Side-chain swaps in a nanobody against a Bacteroidales DUF4248 protein

The starting design is a 113-residue nanobody modelled against a DUF4248 domain-containing protein from Bacteroidales, with all three CDR loops resting on a patch of helices and the C-terminal tail. Every structure and outcome here comes from computational prediction, with nothing measured at the bench.

Target sequence: MNQREDEREGWPVKPYYKRDLAVAYAPDITPVAALNRLSSWVHHHKVLYRALADSGYTDRQRMFNSVQVELIFRYLGRP

Starting nanobody: QVQLQESGGGLVQAGGSLRLSCAASGNTYDALAIGWYRQAPGKEREFVAAINVGGRTRYADSVKGRFTISRDNAKNTVYLQMNSLKPEDTAVYYCASGLGEYWGQGTQVTVSS

A model of the two together, with the target as the first chain:
Amino acid sequence: MNQREDEREGWPVKPYYKRDLAVAYAPDITPVAALNRLSSWVHHHKVLYRALADSGYTDRQRMFNSVQVELIFRYLGRP
Amino acid sequence: QVQLQESGGGLVQAGGSLRLSCAASGNTYDALAIGWYRQAPGKEREFVAAINVGGRTRYADSVKGRFTISRDNAKNTVYLQMNSLKPEDTAVYYCASGLGEYWGQGTQVTVSS
């Protein structure tokens, strides 16, 4: 669901700002609404959220690092 | 965790259509992002189509315009509508989440000429 196609679609695994990823997943709504939606997906996806927490993720972060981005792309699919 | 169950495979003549279903049980958020893959005898498994958490769809070039992936959140089910089927589409089709950590058992699609 997320690996090889994702490389061809121009979303390599690297750090991204949360806002940029959020808007990429939900481009038809406001950035604030997109951030809230991404937060909801992350918090309700139990496997993903546990893995993010284990990596040191907190909601106060403005960016996802490469480890966190790989987890997000794995479980939510690339934007 | 999440369990995935494919259904809807079968034997169909070339030019025909089938709709595959990928039903998820467990945490419904774990089933929002789903990919379809297929493996024909003697070939490596290949990507077919995917839907991300936001609903954006992607397709392998070999199926673009013929296959459509969709999601029904109320039923926790992802569908693959396969139209204009060709003998080359014959394969076992799998749905998967989590980079292939969670796979269904597969459903056979056989397209005869």

Numbering runs sequentially along each chain, without an antibody scheme. In CDR1, Y29 lies against target H44, D30 hydrogen bonds to target H45, and A33 touches target L76. In CDR2, V53 sits among target Y25, W41 and L76, while N52, R56 and R58 hold the tail and R58 also forms salt bridges with target E5 and E9. CDR3 brings L99 and E101 to target R74. Each trial modifies the baseline, meaning the best design so far.

Trial 1 swaps N to R at position 27 and G to Q at position 54. N27 only grazes target H44 and K46, as G54 does target Y25 and W41. Predicted affinity decreases sharply, and the nanobody can no longer be placed reliably. Arginine may be repelled by target K46, or glutamine may crowd the aromatic rings, but the two effects cannot be separated.

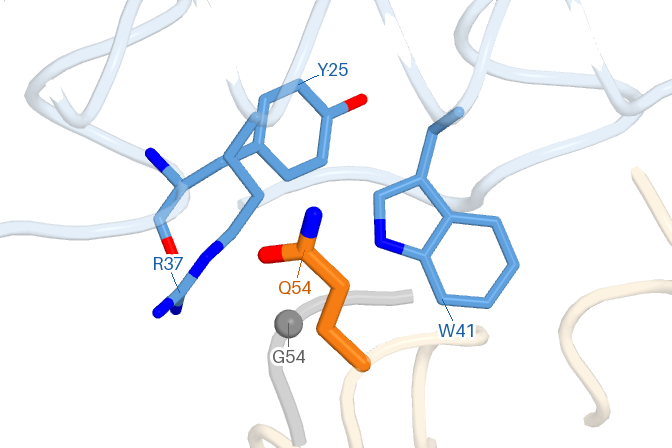
G to Q at position 54 near target Y25, R37 and W41, with the old residue gray, the new one orange and the target's residues blue. Throughout, dashed lines are the polar contacts of just the one model drawn; the discussion ignores those that don't recur across predictions.

Trial 2 swaps Y to T at position 29 and Y to Q at position 102. Y29 rests on target H44, while Y102 just brushes target V47. Predicted affinity increases, and both swaps enter the baseline. T29 makes only faint contact with target H45, and Q102 has no lasting partner. The nanobody shifts, bringing R56 against target Y25 and P27 and taking D30 off target H45, so the gain may come from the new seating.

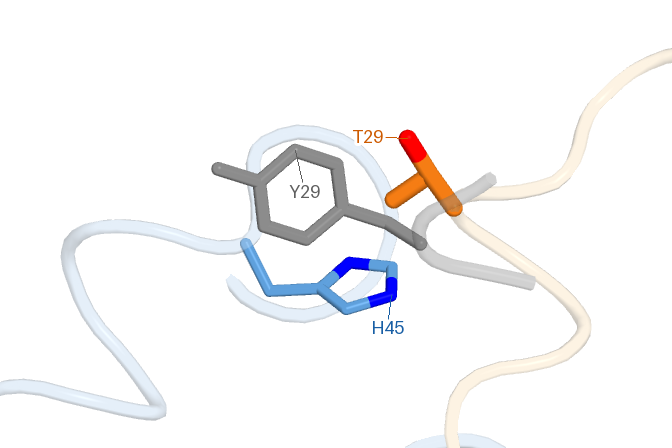
Y to T at position 29 beside target H45, with the old binder laid onto the new pose.

Trial 3 swaps L to P at position 32, where the leucine lightly touches target H45. Predicted affinity is essentially unchanged, so leucine stays. Proline settles against that histidine and D30 gains a backbone hydrogen bond to it, but R58 lets go of target P79. The gains and losses plausibly cancel.

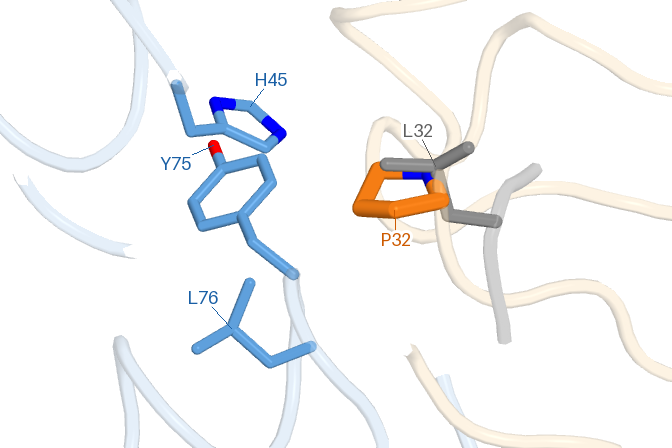
L to P at position 32, with target H45, Y75 and L76.

Trial 4 swaps R to G at position 58. The arginine forms a salt bridge with target E9 and a hydrogen bond to the backbone of target P79, the last residue of the chain. This variant is predicted to bind more weakly. Glycine keeps neither contact and the pose moves, suggesting that a long, positive side chain helps anchor this acidic corner.

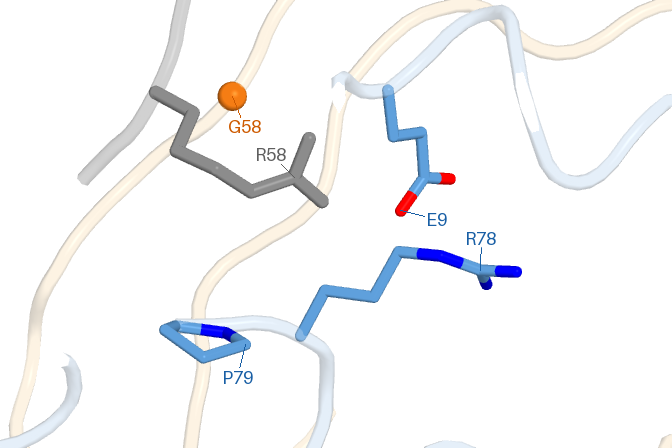
R to G at position 58, with target E9, R78 and P79.

Trial 5 swaps R to E at position 58 and L to F at position 99. R58 holds target E9 and P79, and L99 lies against target M1, E70, F73 and R74. Predicted affinity is much lower. In a shifted pose, E58 pairs with target R8 but sits close to the like charge of target E9, while F99 touches target Q3 and R74. Repulsion is a likely cost, though the larger ring may contribute.

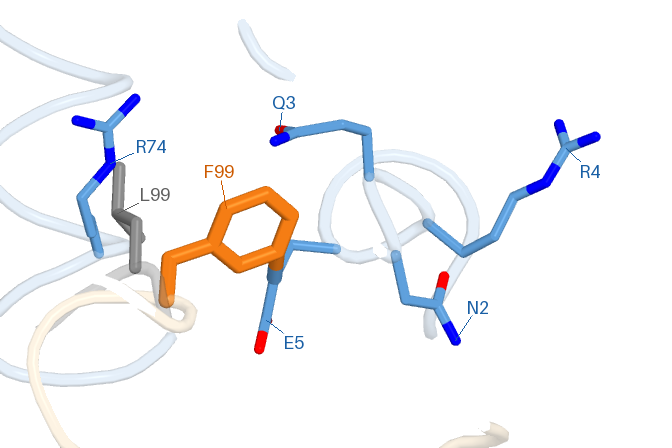
L to F at position 99, with target N2, Q3, R4, E5 and R74 and the old binder laid onto the new pose.

Trial 6 swaps V to L at position 53 and R to K at position 56. V53 nestles against target W41 and L76, sharing a backbone hydrogen bond with the latter, and R56 leans on target Y25 and P27. Predicted affinity decreases steeply, with no dependable pose. Both swaps preserve chemical character, so exact shape probably matters at one or both sites.

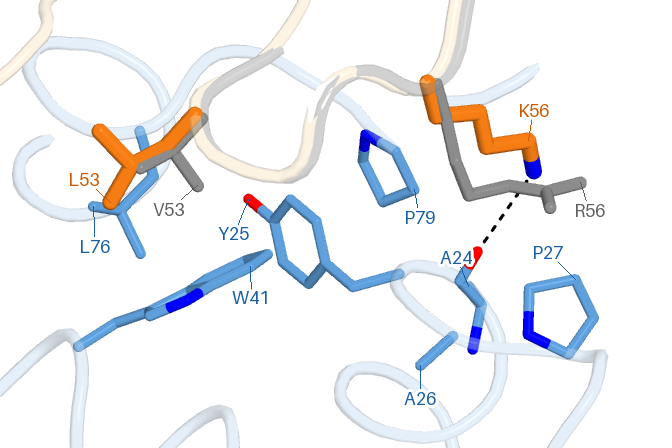
V to L at position 53 and R to K at position 56, with target residues including Y25, P27, W41 and L76.

Trial 7 swaps A to L at position 33, where alanine touches only target L76. The design is predicted to bind more tightly and becomes the baseline. Leucine spreads across target Y75, L76 and G77, and its backbone hydrogen bonds to that of Y75. As the pose adjusts, T29 and D30 gain hydrogen bonds to target H44 and H45, respectively. The larger nonpolar side chain seems to cover more surface and seat CDR1 better.

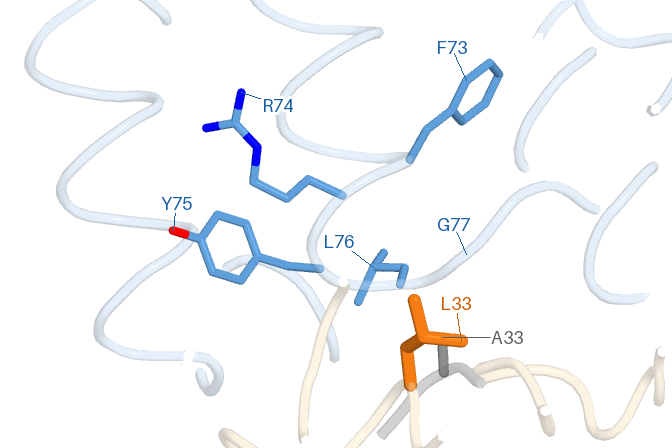
A to L at position 33, with target F73 through G77.

Trial 8 swaps T to N at position 29. Threonine touches target H44 and hydrogen bonds to its backbone. Predicted affinity is higher, and N29 is carried forward. Asparagine still lies against the histidine but lacks the hydrogen bond, and L33 loses its backbone bond to target Y75. The contacts do not explain this gain.

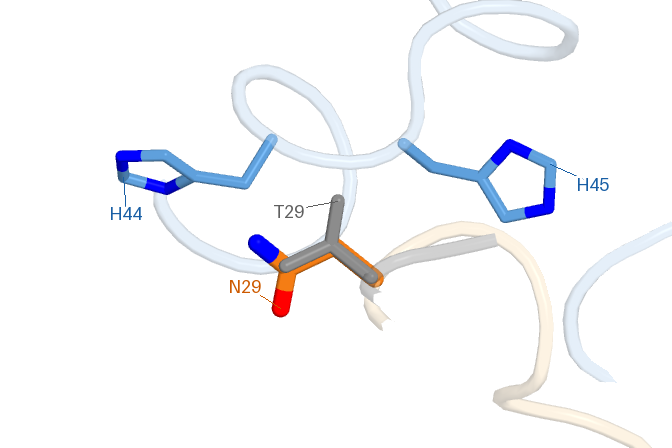
T to N at position 29, with target H44 and H45.

Trial 9 swaps L to H at position 32 and G to S at position 54. L32 now sits among target W41, H45 and L76, while G54 skims target Y25 and W41. The pair is predicted to bind far more weakly, although both new residues keep the same neighbours. Burying a polar histidine in a largely nonpolar site could be costly, as could losing glycine's backbone freedom.

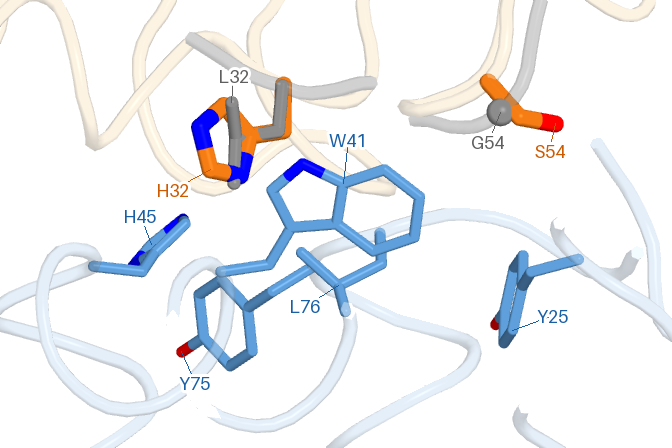
L to H at position 32 and G to S at position 54, with target Y25, W41, H45, Y75 and L76.

Trial 10 swaps N to Y at position 29 and N to K at position 52. N29 touches target H44, while N52 rests on target G77 and hydrogen bonds to the backbone of target R78. Predicted affinity is far lower, and no trustworthy pose emerges. The starting design accommodates Y29, so suspicion leans toward the long lysine beside the target's tail, though it is not tested alone.

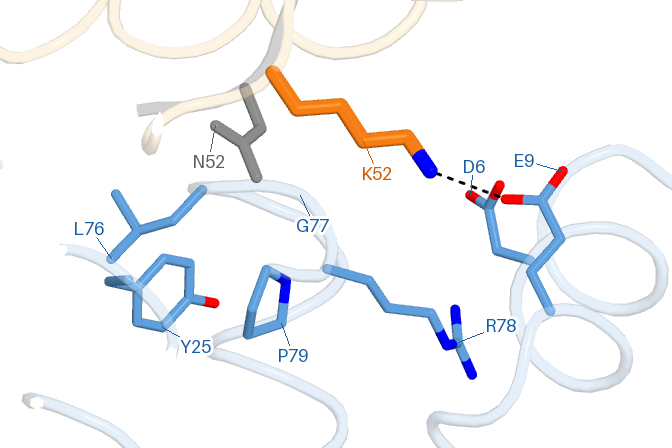
N to K at position 52, with target D6, E9, Y25 and L76 through P79.

Trial 11 swaps N to D at position 27 and I to V at position 34. N27 scarcely reaches target K46, and I34 has no persistent target contact. Predicted affinity increases, and the baseline takes both swaps. D27 forms a salt bridge with target K46, and D30 now touches that lysine too. The new charge pair is the natural explanation, but V34, still away from the target, could help indirectly.

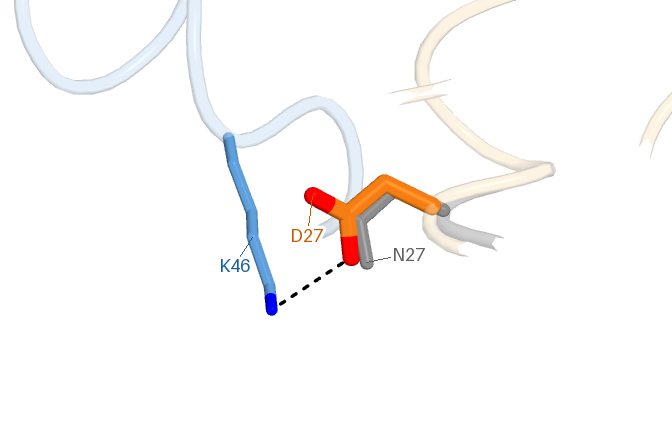
N to D at position 27, with target K46.

Trial 12 swaps N to G at position 29 and L to I at position 33. N29 contacts target H44, and L33 covers target L76 and G77. There is a large decrease in predicted affinity. Neither new residue keeps hold of the target, and the shifted pose breaks the salt bridge from D27 to target K46. CDR1 appears to loosen as a unit, perhaps through added flexibility, altered branching or both.

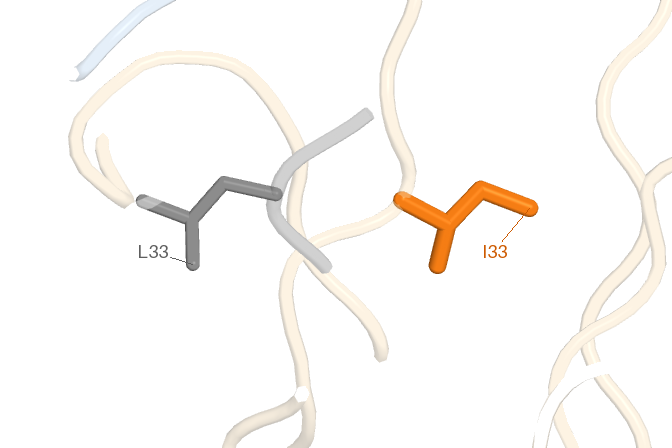
L to I at position 33, with the old binder laid onto the new pose and no target residue near enough to draw.

Trial 13 swaps D to P at position 27, replacing the partner of target K46. Predicted affinity is much lower. Proline makes no sustained contact, and N52 comes off target G77. Earlier baselines manage without the salt bridge when they carry N27, so proline's rigid backbone probably adds to the cost of losing the charge.

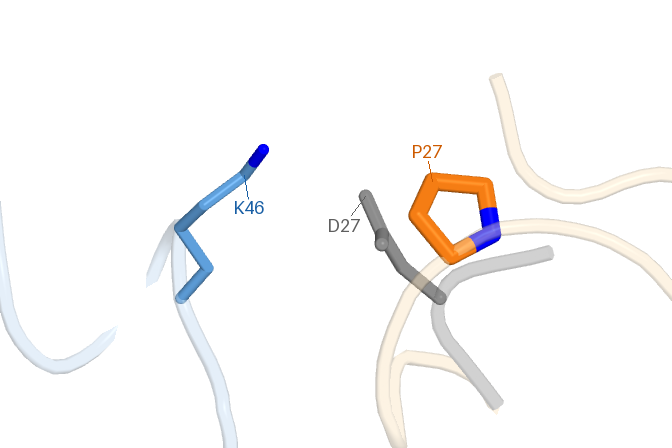
D to P at position 27, with target K46.

Trial 14 swaps L to D at position 33, over target L76 and G77. The variant is predicted to bind much more weakly. Aspartate keeps those neighbours and even pairs with target R4, but the salt bridges from R58 to target E9 and from E101 to target R74 disappear. One new ion pair apparently cannot repay those losses and the cost of putting a charge against nonpolar surface.

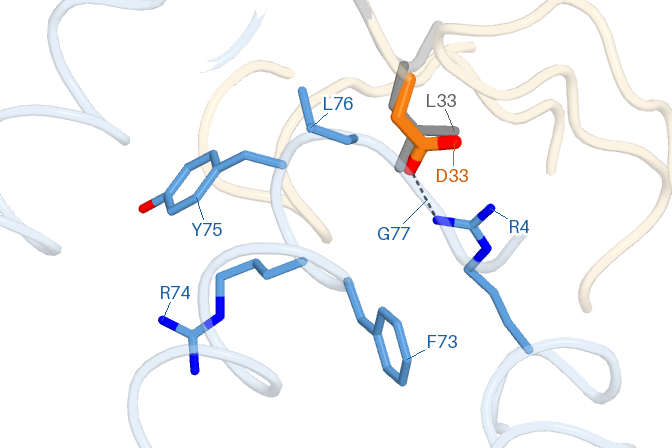
L to D at position 33, with target R4 and F73 through G77.

Trial 15 swaps N to L at position 29 and L to V at position 32. N29 lies on target H44, and L32 spans target W41, H45 and L76. Predicted affinity decreases greatly. L29 finds no stable partner, V32 reaches only target H45, and D27 separates from target K46. Valine may be too short for its site, and leucine may be a poor substitute at 29.

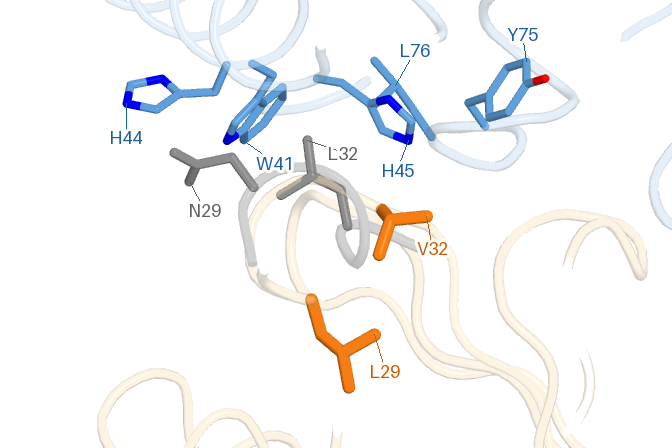
L to V at position 32 and N to L at position 29, with target W41, H44, H45, Y75 and L76.

Trial 16 swaps R to H at position 58. In this baseline the arginine touches target M1 and R78, pairs with target E9 and hydrogen bonds to the backbone of target P79. Predicted affinity is lower. Histidine, shorter and mostly neutral, merely grazes target R78. As with glycine, the position seems to miss arginine's reach and charge.

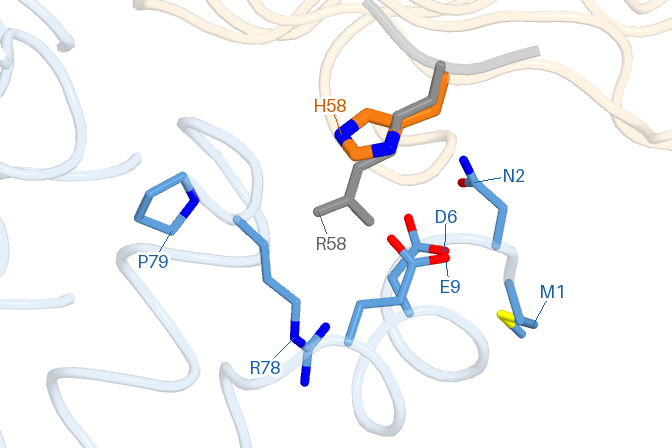
R to H at position 58, with target M1, N2, D6, E9, R78 and P79.

Trial 17 swaps L to I at position 33 on its own, where leucine covers target L76 and G77. The design is predicted to bind far more weakly. Isoleucine retains only target L76, the pose shifts, and D27 and N29 lose target K46 and H44. This swap is therefore damaging even without the glycine of trial 12, probably because branching next to the backbone changes how CDR1 sits.

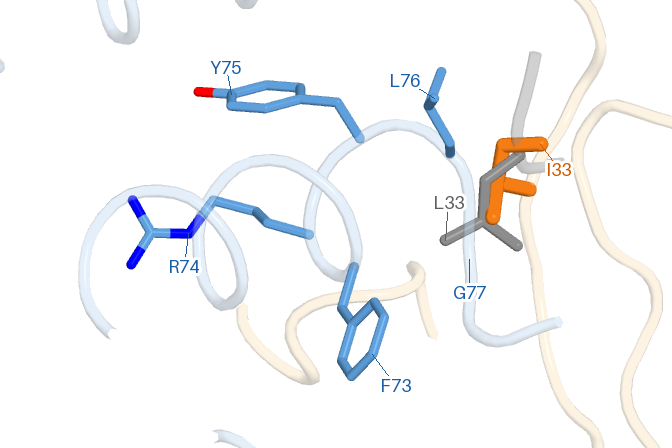
L to I at position 33, with target F73 through G77.

Trial 18 swaps D to N at position 30 and L to K at position 32. D30 hydrogen bonds to target H45 and to the backbone of target K46 and V47, while L32 sits among target W41, H45 and L76. Predicted affinity is far lower. Neither replacement stays in contact, and D27 and N29 lose their partners as the nanobody moves. Asparagine is likely a poorer acceptor for those backbone amides, and lysine is expensive to bury, so either could be responsible.

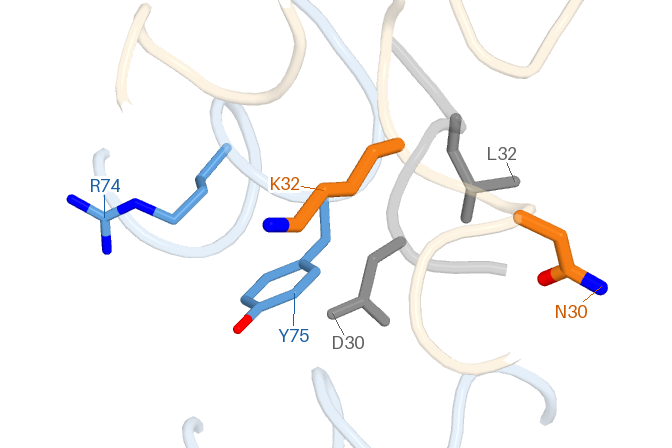
D to N at position 30 and L to K at position 32, with target R74 and Y75 and the old binder laid onto the new pose.

The best design overall is the baseline from trial 11, with a confidently modelled interface and much higher predicted affinity than the start. It carries N to D at position 27, Y to N at position 29, A to L at position 33, I to V at position 34 and Y to Q at position 102.

Final nanobody: QVQLQESGGGLVQAGGSLRLSCAASGDTNDALLVGWYRQAPGKEREFVAAINVGGRTRYADSVKGRFTISRDNAKNTVYLQMNSLKPEDTAVYYCASGLGEQWGQGTQVTVSS

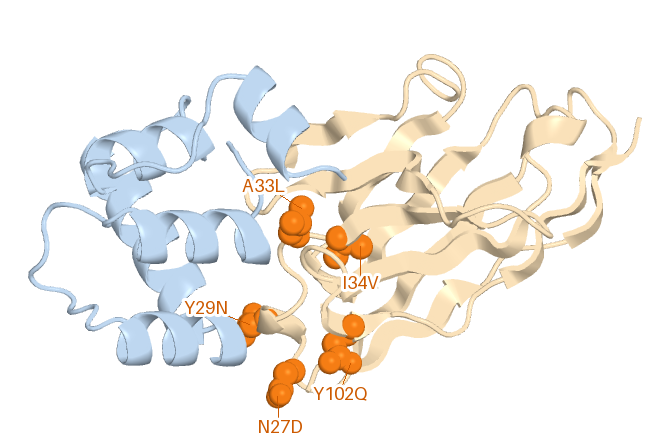
The final complex, with the target pale blue, the nanobody pale orange and the side chains that differ from the start as orange spheres.

The predictions favor a closely fitted nonpolar centre flanked by complementary charges. In the centre, binder L32, L33 and V53 surround target L76, with L32 and V53 also reaching target W41. The evidence is cleanest at position 33, where leucine beats alanine and far outperforms isoleucine and aspartate. On one flank, the favored arrangement has acidic D27 paired with target K46, D30 hydrogen bonded along target H45 to V47, and asparagine at 29 beside target H44. On the other, it has arginine at 58 reaching target E9 and the C-terminus, supported by N52 and R56. Binder L99 and E101 hold target R74, though their individual contributions are untested.

The predictions argue against proline at 27, a beta-branched or acidic residue at 33, and giving up the arginine at 58. They also caution against polar or charged residues at 32 and larger side chains at 52, 53 and 54, although that evidence comes only from paired swaps. Even a swap that looks conservative, or one that adds a salt bridge, can lower predicted affinity when it unseats contacts elsewhere.